Mutations in a nanobody designed against a DUF1456 family protein

The target was a DUF1456 family protein from Shewanellaceae, with the sequence: MTNNDILRRLRFALNIHDSKMIRMFARVHREMEPELLLALMKKEDEEDYRPCDNRTLCQFLDALIIEKRGMKPGAGVPQPTNELNNNIILKKIRIALQYKEEDFIEMLALANFRLSKSELSALFRNPDQKNYRYCGDQVMRNFLKGLSIKLRGK

The starting nanobody, numbered sequentially along its chain, was: QVQLVESGGGLVQAGGSLRLSCAASGRTSSINATAWFRQAPGKEREFVAAVGWDGGTYYADSVKGRFTISRDNAKNTVFLQMNSLKPEDTAVYYCAAGSFLGLSRDSDNYTYWGQGTQVTVSS

In silico complex, binder last:
Amino acid sequence: MTNNDILRRLRFALNIHDSKMIRMFARVHREMEPELLLALMKKEDEEDYRPCDNRTLCQFLDALIIEKRGMKPGAGVPQPTNELNNNIILKKIRIALQYKEEDFIEMLALANFRLSKSELSALFRNPDQKNYRYCGDQVMRNFLKGLSIKLRGK
Amino acid sequence: QVQLVESGGGLVQAGGSLRLSCAASGRTSSINATAWFRQAPGKEREFVAAVGWDGGTYYADSVKGRFTISRDNAKNTVFLQMNSLKPEDTAVYYCAAGSFLGLSRDSDNYTYWGQGTQVTVSS
Repeated sequence: MTNNDILRRLRFALNIHDSKMIRMFARVHREMEPELLLALMKKEDEEDYRPCDNRTLCQFLDALIIEKRGMKPGAGVPQPTNELNNNIILKKIRIALQYKEEDFIEMLALANFRLSKSELSALFRNPDQKNYRYCGDQVMRNFLKGLSIKLRGK
Repeated sequence: QVQLVESGGGLVQAGGSLRLSCAASGRTSSINATAWFRQAPGKEREFVAAVGWDGGTYYADSVKGRFTISRDNAKNTVFLQMNSLKPEDTAVYYCAAGSFLGLSRDSDNYTYWGQGTQVTVSS
């Protein structure tokens, strides 16, 4: 599962049009060219496909947090990181949507995927903690599918 | 890698019972989810039951109350106890395993598959 897949699925679930995408990137000091945005939405086998790097996906997720939660006075725009995995992506989505554990379990269940509260908690732990578990692509894919079903019916 | 071998299939009368086994070998410590799927001729493969490393279970509605999935971690073996068998339970039963957390009804989520074992329920 690529960062492009995550970006496409997430914007679809949240029904974010191209003009709003560009405005969101501008809020995190990223001038997103329309041609680049279109290229990021391409599948790997399509002409003009451009891989979405971790920095770009991180900028989108931070922009989504600002869009949904607003900016703290005096906080400034977060610096994007090059260290991005499914656990970090889920944490940023959790912050943006203000989801509780029950919401994540509901989204997964809509995709015919069962995750216990203890398993979900393990995905949100710090990597240094004993019961930390890596979030696999199956969990991410099914969460985004469930989110799409919930928010768009499909 | 992980290898899965099913056993315990066969011919049984309606109302009878069978116990399927799925033995795992290889890098079995990477397995978190184990599931049974079945496929009747001319039909799509369908989910039967799954068990997680933590003992959590997930059942298809059509088998709930009749089938029980269980795990023996010491033997790296998962069992499907099938009671009150009906002719519509006739299928090839496949064991599948994945390294992901959670339990999925979608066969595409499972990486490792066995060869299958035939279950035939006569009326």

All structures and outcomes here were computed rather than measured, each effect resting on a prediction of the interface.

The first trial made Y58Q+N109T, in the binder's CDR2 and CDR3 respectively. Neither original residue had known contacts, because the starting design could not be placed reliably on the target. Predicted affinity fell relative to this design, which remained the template, the best design so far. The variant's position was also uncertain, so no contacts could explain the decline.

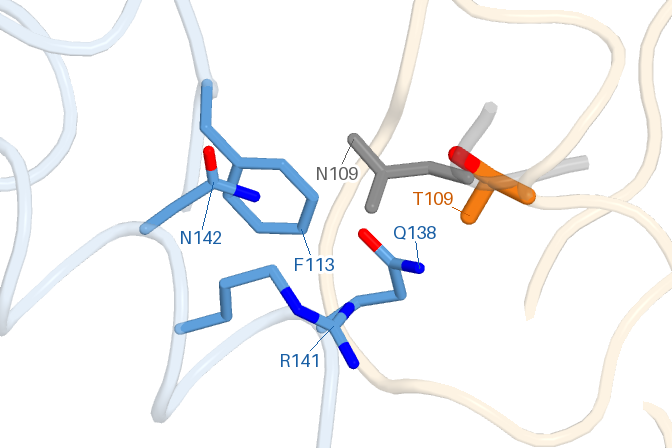
N109T near target F113, Q138, R141 and N142, with the old side chain in gray, the new one in orange and the target's residues in blue. In every panel, a dashed line is a polar contact in that particular model; the text goes by what most predictions agree on, which may be fewer bonds.

The second trial made L101D in CDR3, where the leucine likewise had no established partners. Predicted binding worsened, and the mutation was dropped. The complex remained unresolved, leaving the cost of exchanging a hydrophobic side chain for a charged one without a structural explanation.

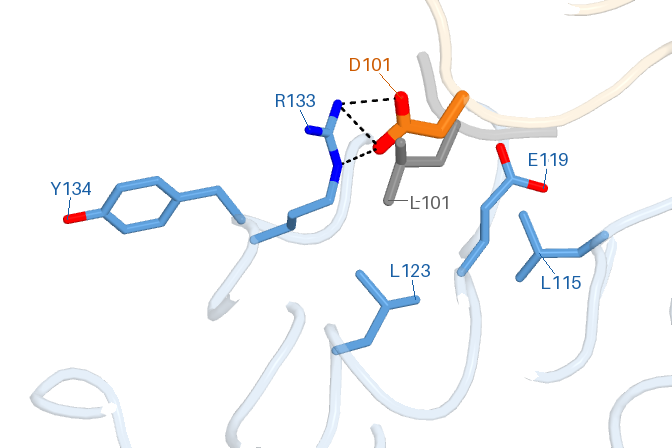
L101D with target L115, E119, L123, R133 and Y134.

The third trial returned to the binder's Y58 and N109, still without defined contacts, with Y58V+N109D. In silico, this looked like a large upgrade, and it became the template. The nanobody now took up a well-defined position, with V58 against target R114. D109 formed a salt bridge with target R141, a hydrogen bond to N142 and a backbone hydrogen bond to Q138, against which it also rested. A carboxylate suits this basic and polar stretch of helix and may have anchored CDR3, although the two mutations' contributions could not be separated.

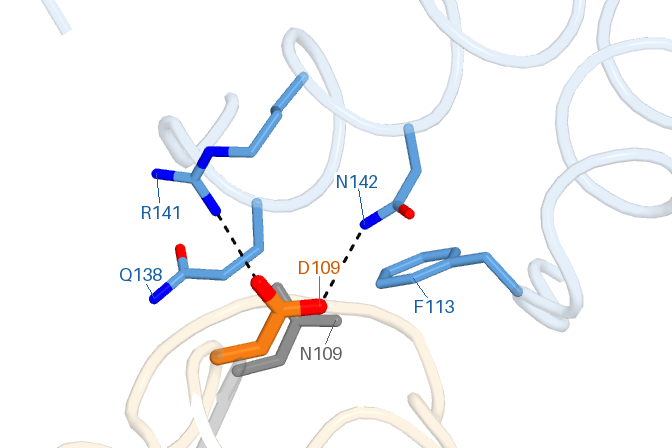
N109D with target F113, Q138, R141 and N142.

The fourth trial made S104M in CDR3, replacing a serine that lay against target F113. The variant's predicted affinity was far lower than the template's, and it was discarded. It no longer docked in a dependable way. Methionine often pairs well with an aromatic ring, but this site may have lacked room for so long a side chain.

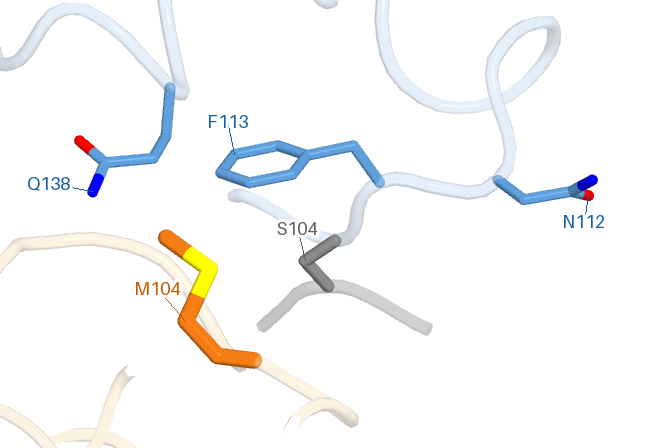
S104M with target N112, F113 and Q138.

The fifth trial made F100T in CDR3, where the phenylalanine was in contact with target F113 and Q138. The prediction flagged a steep drop in affinity, and F100 was retained. T100 hydrogen-bonded to Q138 but did not reach F113. The binder's W53 gained contact with target E119, and its L101 a backbone hydrogen bond to Q138. However, the binder lost the backbone hydrogen bond from G102 to E119 and the hydrogen bonds from D109 to Q138 and N142. Removing the ring probably let the loop shift, at a cost the new contacts did not repay.

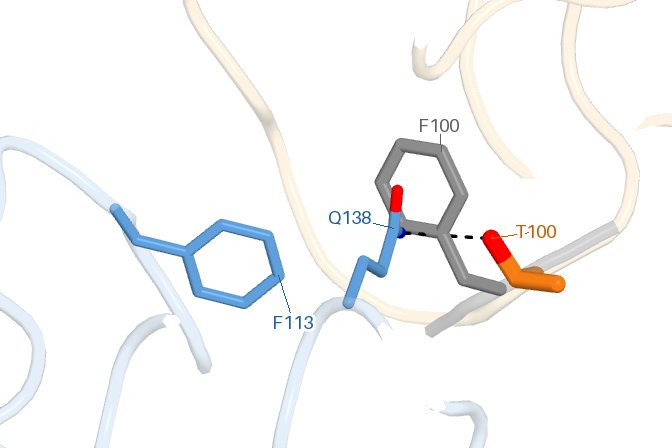
F100T with target F113 and Q138.

The sixth trial made D106N, altering a CDR3 aspartate with no persistent target contact. Here the mutation raised predicted binding, and it entered the template. N106 hydrogen-bonded to target N142 and to the backbone of A111, while the binder's R105 gained a backbone-to-backbone hydrogen bond with target N112. An amide can donate hydrogen bonds where a carboxylate cannot, which plausibly explained the gain. The improvement came despite the loss of a hydrogen bond from binder N32 to target R133 and a salt bridge from binder D54 to target R114.

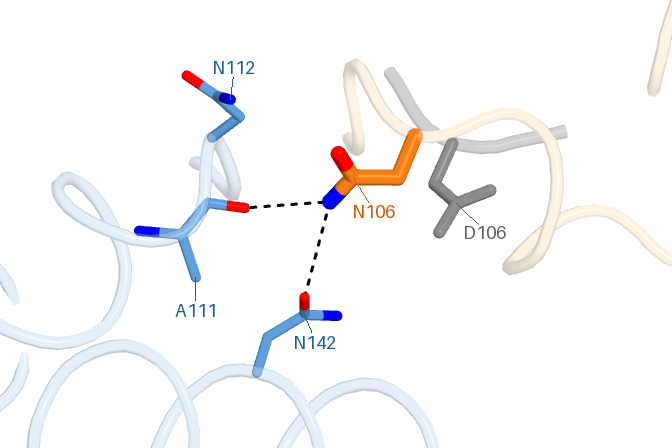
D106N with target A111, N112 and N142.

The seventh trial made F100I, again replacing the binder's ring that touched target F113 and Q138. For this variant, predicted affinity fell sharply, and the template was unchanged. No reliable complex emerged. Since both threonine and isoleucine fared badly, hydrophobicity alone seemed insufficient, and the position probably needed the reach and flat face of an aromatic ring.

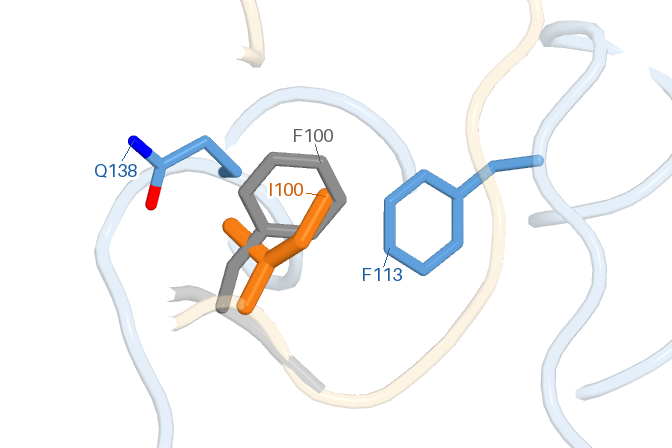
F100I with target F113 and Q138.

The eighth trial made L103P in CDR3. The leucine lay against target R114, and their backbones shared a hydrogen bond. Predicted binding worsened greatly, so the leucine stayed. The variant's placement was uncertain. Proline has no backbone amide hydrogen and restricts the chain's shape, and either property could have disrupted the pairing with R114.

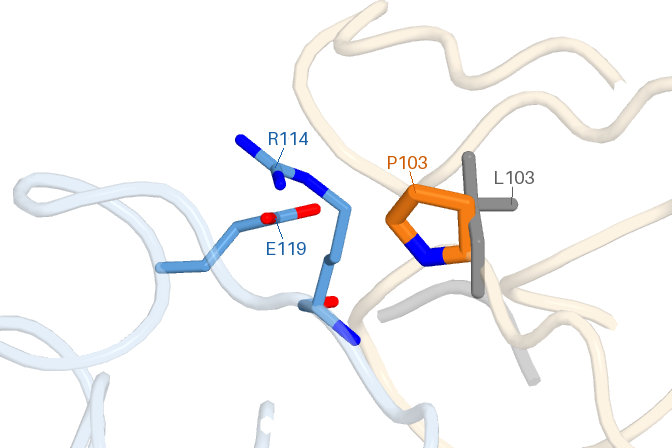
L103P with target R114 and E119.

The ninth trial made D54N+N106S. In CDR2, D54 sat close to the like charge of target E119, while N106 in CDR3 hydrogen-bonded to target A111 and N142. Computationally, the pair looked like a major downgrade, and neither mutation was kept. N54 replaced the charge repulsion with a hydrogen bond to E119, but S106 made no lasting contact. Serine was probably too short to bridge the two partners, a loss that may have masked any benefit at position 54.

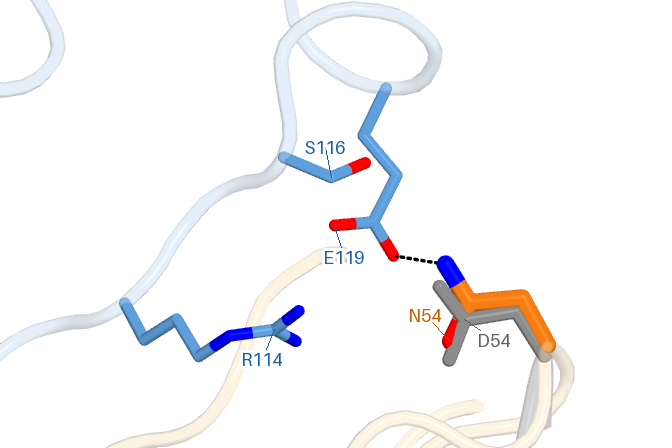
D54N with target R114, S116 and E119.

The tenth trial made W53I+V58W, both in CDR2. W53 had no consistent target contact, and V58 touched target R114. Predicted affinity was higher than the template's, and both mutations were carried forward. I53 remained unengaged, whereas W58 spread across target N112, F113 and R114. The binder's T57 gained a backbone hydrogen bond to R114 and its L101 reached target L123, though L103 no longer leaned against R114. The broad indole ring was the likelier source of the gain, but it was not tested alone.

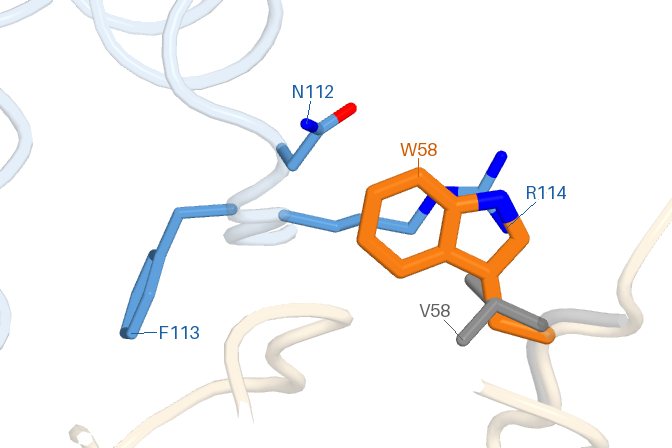
V58W with target N112, F113 and R114.

The eleventh trial made W58Y+S104A. The binder's W58 covered target N112, F113 and R114, and its S104 also touched F113. The prediction marked affinity as sharply down, and the template stood. Y58 kept N112 and R114 but lost F113, while A104 still touched F113. The binder's N106 also lost its hydrogen bonds to A111 and N142. The smaller ring may have covered the target's loop less well, or the serine hydroxyl may have helped to shape CDR3.

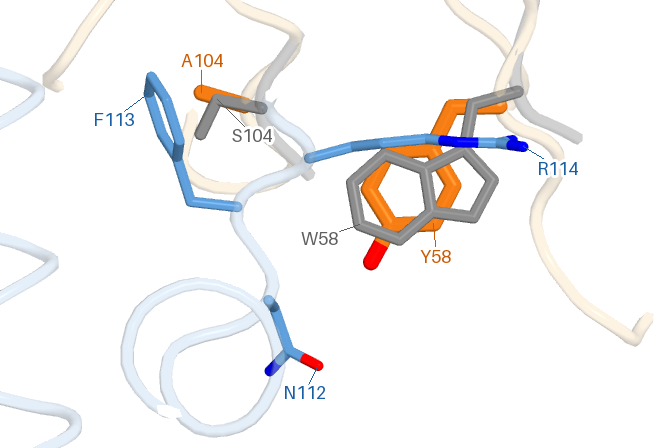
W58Y and S104A with target N112, F113 and R114.

The twelfth trial made F100N+G102W in CDR3. F100 rested on target F113 and Q138, and G102 only grazed target F113, R114, L115 and E119. Here the mutations greatly lowered predicted binding, and both were discarded. The nanobody could no longer be positioned with confidence. Losing the ring at position 100 may have been enough, as in earlier trials, though tryptophan could also have crowded the space around the glycine.

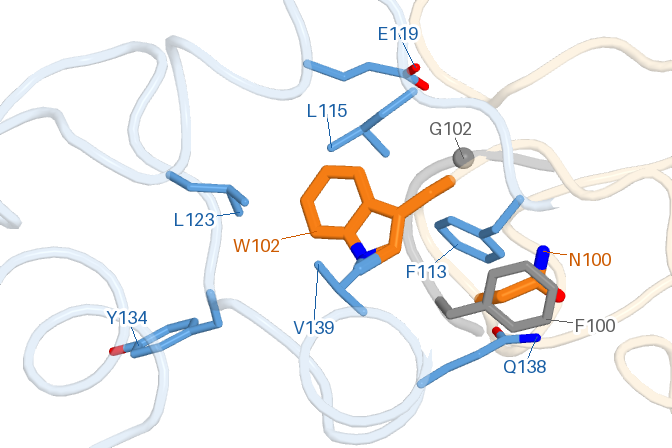
G102W and F100N with target F113, L115, E119, L123, Y134, Q138 and V139.

The thirteenth trial made W58Y+D109N, restoring the binder's starting residues at both positions. W58 lay over target N112, F113 and R114, while D109 engaged target Q138, R141 and N142. For this variant, predicted affinity fell steeply, and the template was retained. Y58 contacted only R114, N109 merely brushed F113, Q138 and N142, and the binder's N106 lost its hydrogen bond to N142. A neutral amide cannot form the salt bridge with R141, which probably mattered, but the tyrosine may have shared responsibility.

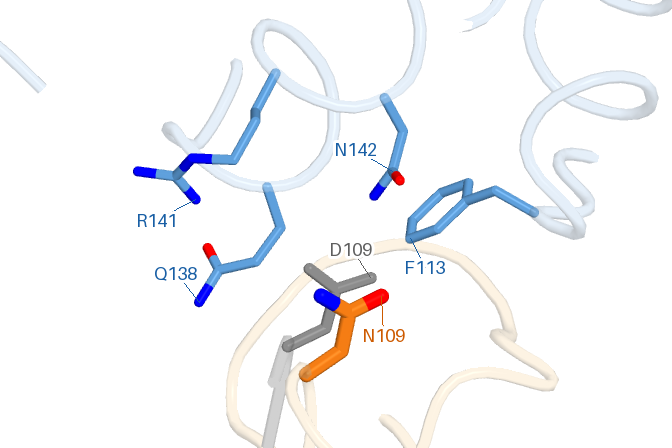
D109N with target F113, Q138, R141 and N142.

The fourteenth trial made L103F+D109E in CDR3. L103 paired with target R114 through the backbone, and D109 held target Q138, R141 and N142. Predicted binding worsened considerably, and neither mutation was adopted. F103 preserved the backbone bond and added contact with R114. E109 kept the salt bridge with R141 and the hydrogen bond to N142 but lost Q138. The binder's D54 gained a hydrogen bond to target S116, while its L101 lost L123 and its N106 lost the bond to N142. The longer glutamate may have displaced the loop despite preserving the charge.

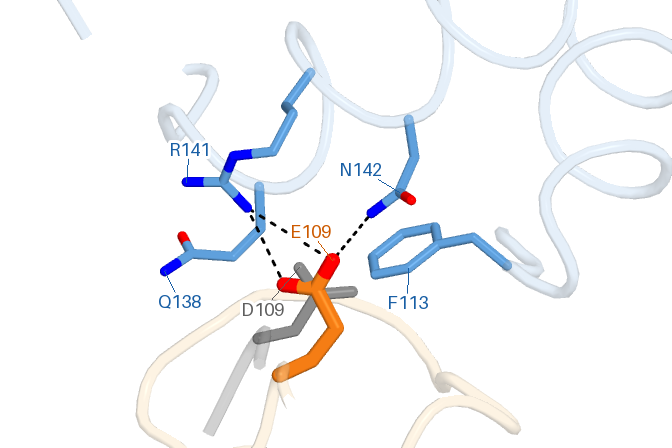
D109E with target F113, Q138, R141 and N142.

The fifteenth trial made L103F+R105M in CDR3. L103 and R105 formed backbone-to-backbone hydrogen bonds with target R114 and N112 respectively, and R105 also lay against N112. In silico, this looked like a downgrade, and the template was kept. Both bonds survived, M105 still touched N112, and F103 added contact with R114. The binder's L101 again lost target L123, as in the other L103F variant, suggesting that the bulkier ring shifted this part of the loop. An effect of removing the arginine could not be excluded.

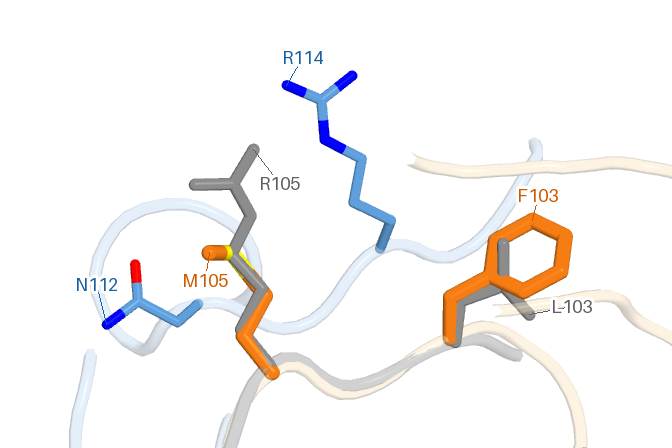
L103F and R105M with target N112 and R114.

The best design overall was therefore that of the tenth trial, carrying W53I+Y58W+D106N+N109D relative to the start. It had a confidently modelled interface and was predicted to bind far better than the starting nanobody.

Its sequence was: QVQLVESGGGLVQAGGSLRLSCAASGRTSSINATAWFRQAPGKEREFVAAVGIDGGTWYADSVKGRFTISRDNAKNTVFLQMNSLKPEDTAVYYCAAGSFLGLSRNSDDYTYWGQGTQVTVSS

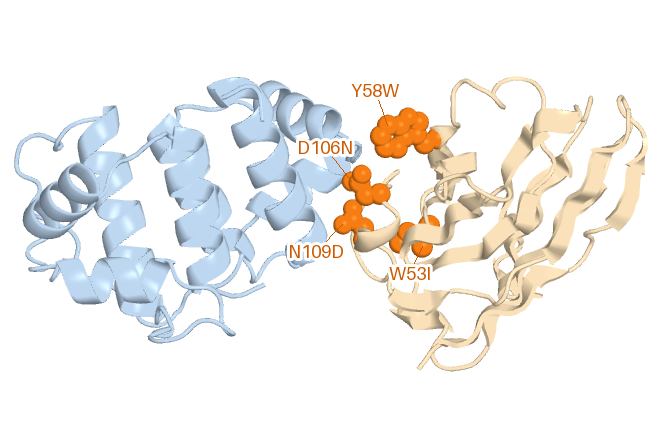
The final complex, with the target in pale blue, the binder in pale orange and side chains that differ from the start as orange spheres.

The predictions favored a binder that gripped both the target's loop from N112 to R114 and the helix bearing Q138, R141 and N142. On the binder, they favored aspartate at 109 to pair with R141, asparagine at 106 to bridge A111 and N142, phenylalanine at 100 against F113 and Q138, and tryptophan at 58 across the loop. The binder's L101 lay against target L115, E119, L123 and R133, and backbone hydrogen bonds from positions 57, 103 and 105 completed the interface. The predictions disfavored non-aromatic residues at 100, proline at 103 and a long side chain at 104. Less certainly, since these came in paired mutations, they also argued against tyrosine at 58, phenylalanine at 103, serine at 106, and a neutral or longer side chain at 109.